# Fitting a minibinder to a bacterial transposase domain

The binder covers a largely helical surface of a bacterial transposase IS200-like domain-containing protein, where exposed tyrosines and amides lie between charged loops and strand edges. The binder has 69 residues and three helices.

Target: MNMPRRTLDSDTYYHVYNRGYNKQTLFYKNHDYERFLNKLIDLKPAYKSLSIKCFCVLPNHFHLLLIDIASENHPGMTISKFMNRLQVAYARYFSERYGSKLNPGLKSPVFEGRFKAKEVLDEAYLSQLVNYIEGNAVKHEIVSDIKHWPYTSWEPGKTFSLEKDFFADFD

Starting binder: MDEERVEELFEELSRNPHPPGSAEINTRMMRELARRAEERGLDPEDDDFSEEEIFEAMREAIREYLESL

Folding the sequences together gives this model.
């Protein structure tokens, strides 16, 4: 069956996520998480219309909340291109670092197919979805309190600003 | 159980996702969603909850939080 290319509209929030191939762990050590998050930062200047509103990165999957702020030139392509570059870059790092240890003599995908995307249906409650996304480590029983997971965009003691790009301060 | 109070705090999250008590509300919501996922045999990485289900669980968590005060 031929699958149509997925359209991800401009000016629409998307909850995007993916997991390791066959439920494999994607992030074993602190620097694996940092490599993934630093790649988000490194790619952002090439995708200036993209805003990353929140994230949670977990041992075997990740969640992002994204929007492509309207530009006349590339409707529906910015999120897909960004996610492809991010996943390719991390998959290359992961395979180089862990590939022979996990599947000696056999090469397998790092991620479970294409990233998943859910359109945010009710933007009036976007902040409630941010709260949900940021707390996923609690949902997966990795920690007992959102305050204890470092690889989330949740910031203790601060009011989250929906008008700010989380990574907008990079030179 | 005062549903007006529950809805008022739910709507406050629209203006400020981290008001006082938000971490406890989050914890309660996530424990309930984890319980529902286990009951349904859902694959936790697939994020099978709809917005309606998430928001219903958040309102329940707010209700429980308010009752604990």
């Amino acid at each position: 069956m031929n699958m149509p290319r997925r359209t991800l509209d401009s000016d629409t929030y998307y909850h995007v996520y993916n997991r390791g191939y066959n439920k494999q762990t994607l992030f074993y050590k602190n620097h694996d998480y940092e490599r993934f998050l630093n790649k988000l930062i490194d790619l952002k200047p090439a995708y200036k219309s993209l805003s990353i509103k929140c994230f949670c990165v977990l041992p075997n999957h990740f969640h992002l909340l994204l929007i492509d702020i309207a530009s006349e030139n590339h409707p529906g392509m910015t999120i897909s291109k960004f996610m492809n570059r991010l996943q390719v870059a991390y998959a290359r790092y992961f395979s180089e670092r862990y590939g022979s240890k996990l599947n000696p003599g056999l090469k397998s995908p790092v991620f479970e197919g294409r990233f998943k995307a859910k359109e945010v249906l009710d933007e009036a409650y976007l902040s409630q979805l941010v709260n949900y996304i940021e707390g996923n480590a609690v949902k997966h029983e990795i920690v007992s309190d959102i305050k204890h997971w470092p690889y989330t965009s949740w910031e203790p003691g601060k009011t989250f600003s929906l008008e700010k790009d989380f990574f907008a301060d990079f030179d | 159980m005062d549903e007006e109070r529950v809805e008022e705090l739910f709507e406050e999250l629209s203006r400020n996702p981290h008001p006082p008590g938000s971490a406890e509300i989050n914890t309660r919501m996530m424990r309930e969603l984890a319980r529902r996922a286990e009951e349904r045999g859902l694959d936790p990485e697939d994020d099978d909850f709809s917005e309606e289900e998430i928001f219903e669980a958040m309102r329940e968590a707010i209700r429980e939080y308010l009752e604990s005060l």

The structures here are models, and every effect on binding is predicted from them rather than measured. Each variant is built on the best design so far, called the template, and compared with it. Changes are always in the binder; residues numbered above 69 are the target's.

## The middle helix and the following loop

What does M30->V + P44->D + E51->R do? M30, in helix 2, lies against the target's Y132, G135, V138 and K139. Loop residue P44 rests on H140, while E51, in helix 3, hydrogen-bonds to the backbone of L121 and D122.

The variant is expected to be a weaker binder. D44 and R51 form salt bridges with K139 and D122, but the shorter V30 misses Y132 and E51's backbone bonds disappear. The new charge pairs apparently cannot compensate.

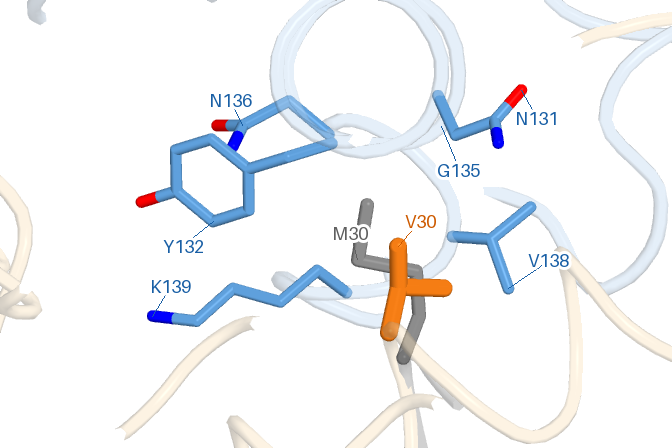
M30->V near target Y132, V138 and K139, with the old side chain gray, the new one orange and target residues blue. Only one of the repeated predictions is pictured each time, with dashes for its possible hydrogen bonds; the text follows the consensus of the predictions, so the two can differ.

How does F10->V + E45->M + F49->I compare? F10, in helix 1, packs against Y125 and Q128. In the loop, E45 hydrogen-bonds to target N60, and F49's backbone to K118.

A much weaker binder is expected. V10 has no lasting contact, and M45 and I49 offer packing in place of hydrogen bonds. Any of these losses could contribute.

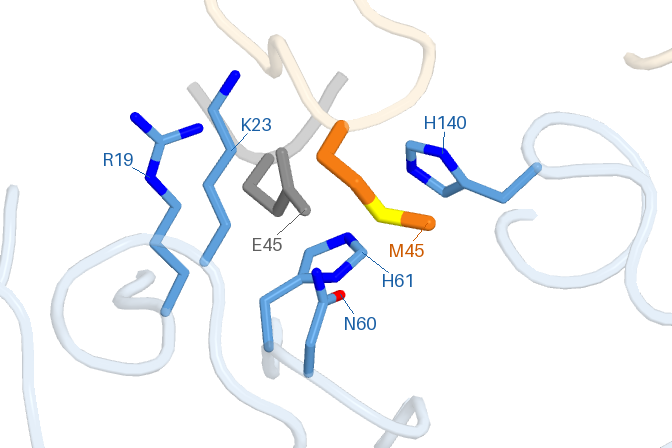
E45->M beside target R19, N60, H61 and H140.

## The first helix and its neighboring loop

What follows from F10->Y + P17->A + D46->F? Besides F10 on Y125 and Q128, this involves two loop residues: P17 on S127 and F160, and D46, salt-bridged to target R19.

This variant is expected to bind far more weakly, and the model cannot place it reliably. Phenylalanine cannot form the salt bridge and alanine lacks proline's rigidity, but neither explanation is tested alone.

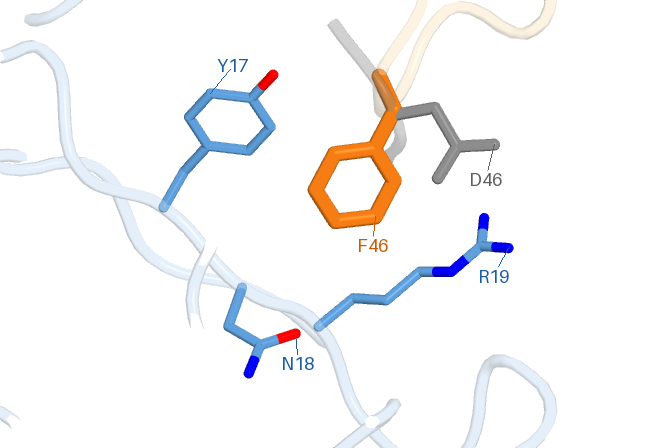
D46->F beside target Y17, N18 and R19.

And F10->S + S14->I + L33->K? F10's helix neighbor S14 hydrogen-bonds with A124, S127 and Q128, while L33, in helix 2, lies against Y132 and K139.

The expectation is a much weaker binder, with no dependable bound arrangement. Losing a ring and a hydroxyl, and putting lysine near K139, are all plausible costs.

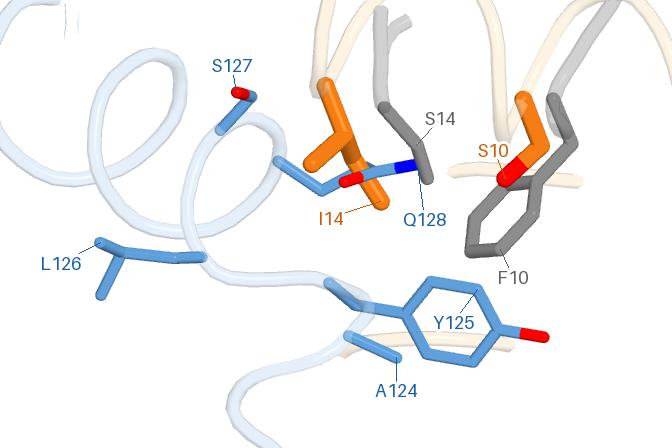
S14->I + F10->S, laid onto the template's pose, near target A124, Y125, S127 and Q128.

Where does F10->W + L13->Q + E38->R lead? F10 and L13 both lean on Q128, whereas E38, in helix 2, makes no lasting contact.

It is expected to be a stronger binder and becomes the template. W10 keeps phenylalanine's contacts, Q13 still meets Q128, and R38 gains a salt bridge with E141. Replacing an acid near a target acid with a base may help, though the changes are not separated.

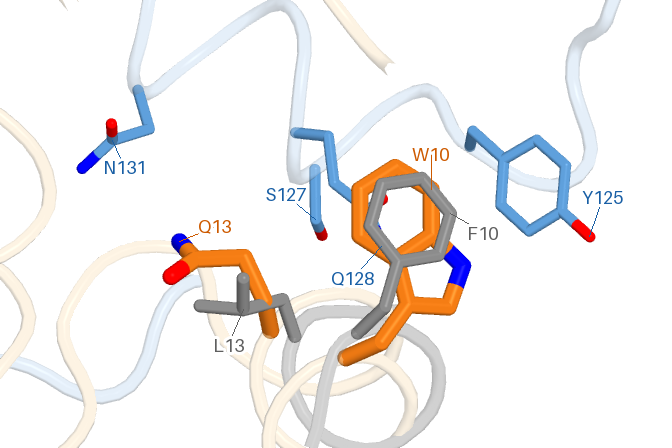
F10->W + L13->Q near target Y125, S127 and Q128.

What about H18->N alone? This loop histidine hydrogen-bonds to E134 and the K158 backbone, and packs against W154.

A weaker binder is expected. N18 hydrogen-bonds to W154 and the backbone of E155 and K158, but gives up the E134 bond and ring packing. This spot appears to suit histidine's mix of polarity and flat surface.

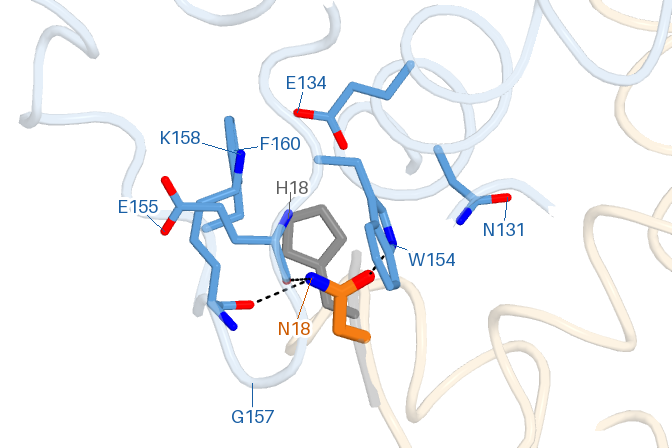
H18->N among target E134, W154, E155 and K158.

## Across the central helical face

How does N16->Q + L33->I + D48->N + E51->A fare? Loop residues N16 and D48 only graze the target, near S127 and K118 respectively. L33 rests on Y132, and E51 bonds to the L121 and D122 backbone.

It is expected to be a far weaker binder, and its position on the target is uncertain. Alanine cannot make E51's side-chain bonds, one possible cause among these changes.

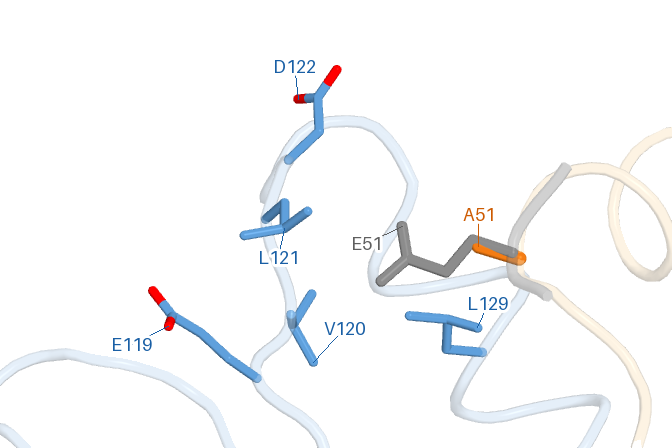
E51->A near target V120, L121 and D122.

What happens with A23->W + M30->L + I54->M? A23, in helix 2, sits against K147 and W154, while M30 and helix 3's I54 both touch Y132.

The prediction is a weaker binder. L30 keeps methionine's partners and M54 reaches more, but W23 meets I146 instead of alanine's partners, and the binder's W10 leaves Y125. The added bulk may shift the fit.

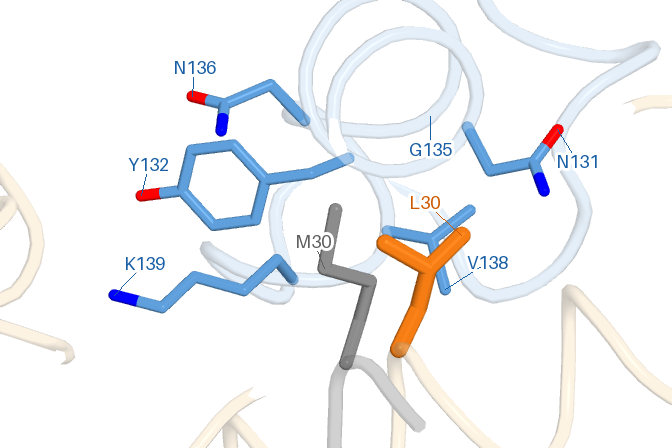
M30->L against target Y132, G135, V138 and K139.

What is the effect of Q13->K + N26->Y + A34->V + R59->M? Q13 touches Q128, and N26, in helix 2, hydrogen-bonds to both the side chain and backbone of N131. A34 and R59 only brush the target.

Binding is expected to be much weaker, and no trustworthy placement emerges. Tyrosine probably cannot reproduce the compact amide's bonds to N131, although the other changes could also matter.

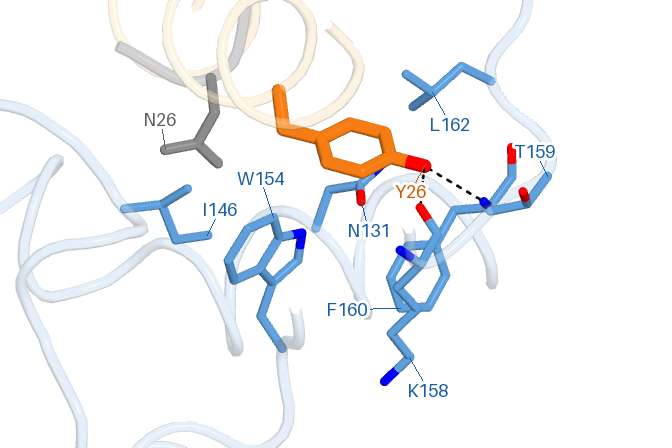
N26->Y near target N131, I146 and W154.

How about S22->N + A23->K + F49->M? S22 skims N131 and W154, A23 packs against K147 and W154, and F49's backbone bonds to K118.

Here a far weaker binder is expected. M49 keeps the backbone bond, but neither N22 nor K23 holds a contact. The lysine's failure to replace alanine's packing may be part of the cost.

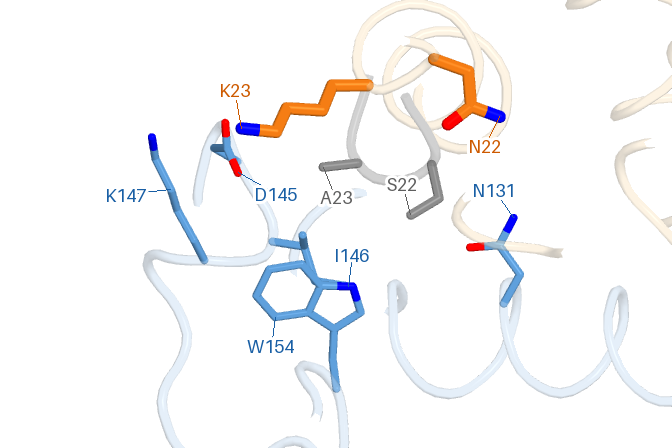
A23->K + S22->N near target D145, K147 and W154.

## The two ends of the interface

What does E51->Q do by itself? The glutamate packs against V120, L121 and L129 and bonds to the L121 and D122 backbone.

Despite the similar shape, the variant is expected to be a much weaker binder. Q51 hardly reaches that stretch. In this template the carboxylate seems important, plausibly because it accepts backbone hydrogen bonds better than a neutral amide.

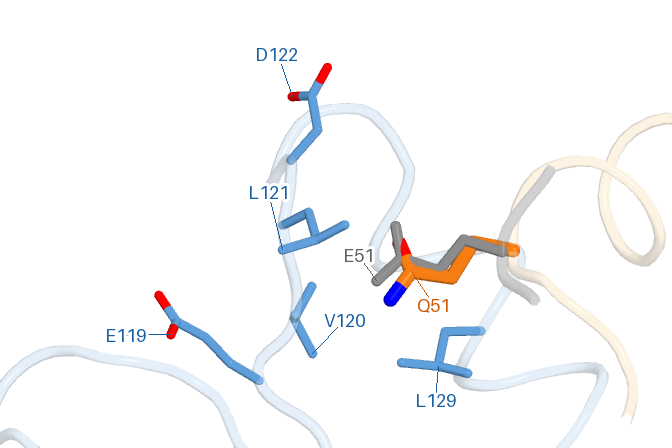
E51->Q near target V120, L121, D122 and L129.

What comes of N16->H + H18->L + D43->N + E51->I? N16 lies lightly near F160, H18 bonds to E134, loop residue D43 pairs with target K23, and E51 holds the L121 and D122 backbone.

A far weaker binder is expected, without a reliable bound model. The result agrees with the single changes at 18 and 51, since neither hydrophobic replacement has a side chain that can hydrogen-bond.

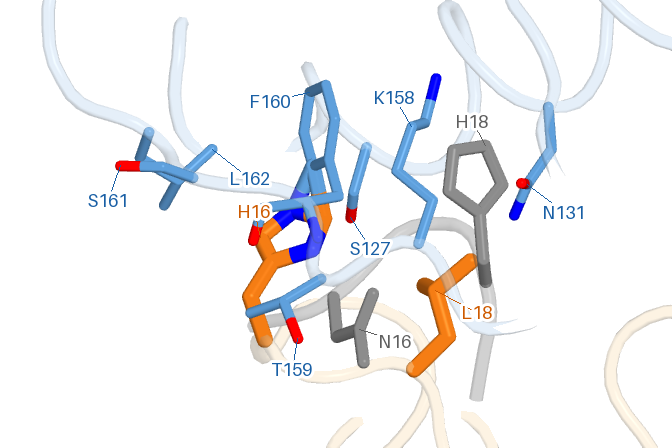
N16->H + H18->L near target N131, K158 and F160.

How does Q13->L compare? This returns a helix 1 residue that touches Q128 to its starting identity.

It is expected to be a stronger binder and is the new template. L13 still packs against Q128, and its backbone bonds to S127. Leucine may seat the helix better, which suggests that the earlier gain came from W10, R38 or both.

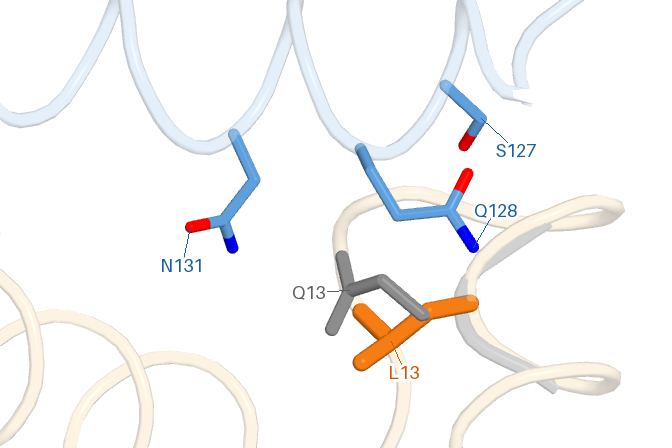
Q13->L beside target S127, Q128 and N131.

What results from W10->H + A23->R + T27->V + F49->P? W10 covers Y125 and Q128, A23 meets K147 and W154, T27 in helix 2 grazes D145 and I146, and F49's backbone bonds to K118.

This variant is expected to be a stronger binder, so all four changes carry forward. H10 hydrogen-bonds to Q128, V27 packs against D145 and I146, and P49 rests on Y132. R23 keeps alanine's partners and adds a salt bridge to D145, despite the nearby positive K147. A fuller grip around D145 may help, but no change is isolated.

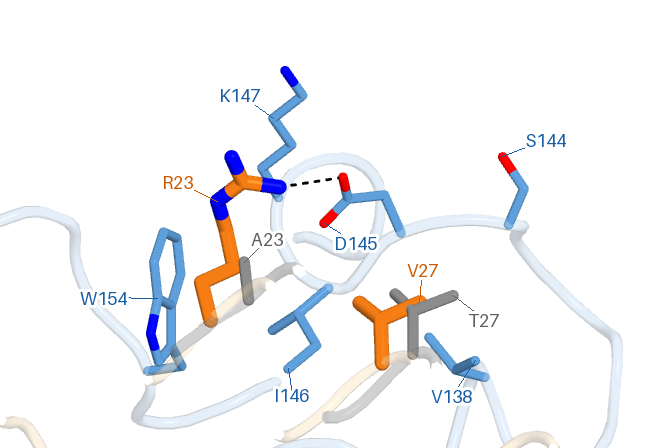
A23->R + T27->V near target D145, I146, K147 and W154.

## The D145 loop and the third helix

What does R15->S + R23->H + P49->F bring? R15, in helix 1, just reaches S127, R23 pairs with D145, and P49 lies on Y132.

The expected result is a much weaker binder. S15 has no lasting contact, H23 trades the salt bridge for a hydrogen bond, and F49 touches Y132 and regains its K118 bond. Losing arginine's reach or proline's stiffness could be responsible.

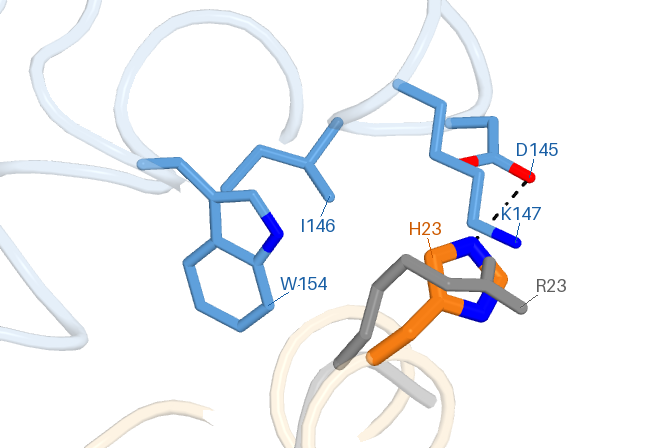
R23->H near target D145, I146 and K147.

How does E51->W + I54->L + F55->M turn out? All three helix 3 residues pack against Y125. E51 now sits near the like-charged D122 without its earlier backbone bonds, I54 also touches Y132, and F55 meets A124 and Q128.

A far weaker binder is expected. W51 spreads over K118, V120, Y125 and L129, but L54 leaves Y125 and M55 leaves A124. Those losses may matter, though the contacts do not clearly explain so large a drop.

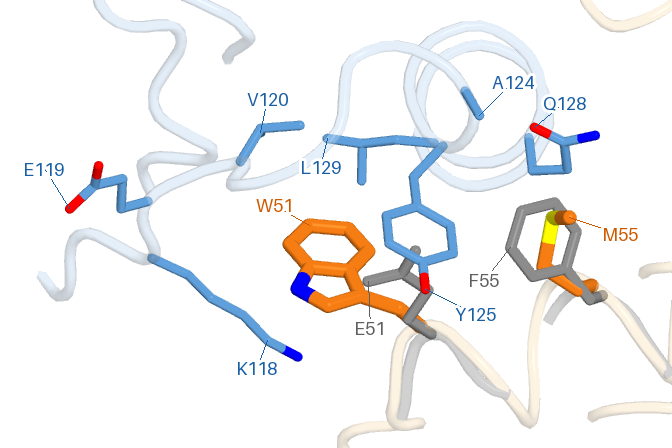
E51->W + F55->M near target V120, A124, Y125 and Q128.

## What this surface asks of a binder

The best design carries F10->H + A23->R + T27->V + E38->R + F49->P relative to the start. It is expected to be a much stronger binder, and its interface is modeled with confidence.

Final binder: MDEERVEELHEELSRNPHPPGSREINVRMMRELARRARERGLDPEDDDPSEEEIFEAMREAIREYLESL

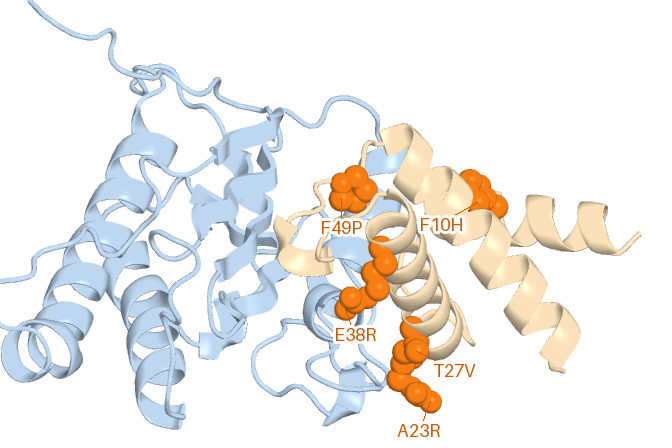
The final complex, with the target pale blue, the binder pale orange and side chains that differ from the start as orange spheres.

The predictions favor a hydrophobic center, with binder M29, M30, L33, P49, I54 and F55 covering the target's Y125 and Y132. Around it they favor closely matched polar groups: H10 and S14 at Q128, N26 at N131, and H18 at E134. At the rim, R23 and R38 meet D145 and E141, while loop acids D46 and D48 meet target R19 and K118.

Single changes give the firmest support to leucine at 13, histidine at 18 and glutamate at 51, although E51's contacts vary between templates. The other preferences rest on combined changes or modeled contacts. The predictions argue against neutralizing E51 or replacing H18 and, more tentatively, against small side chains at 10 or hydrophobic ones in place of hydrogen-bonding residues. Extra bulk or a new salt bridge does not by itself predict stronger binding.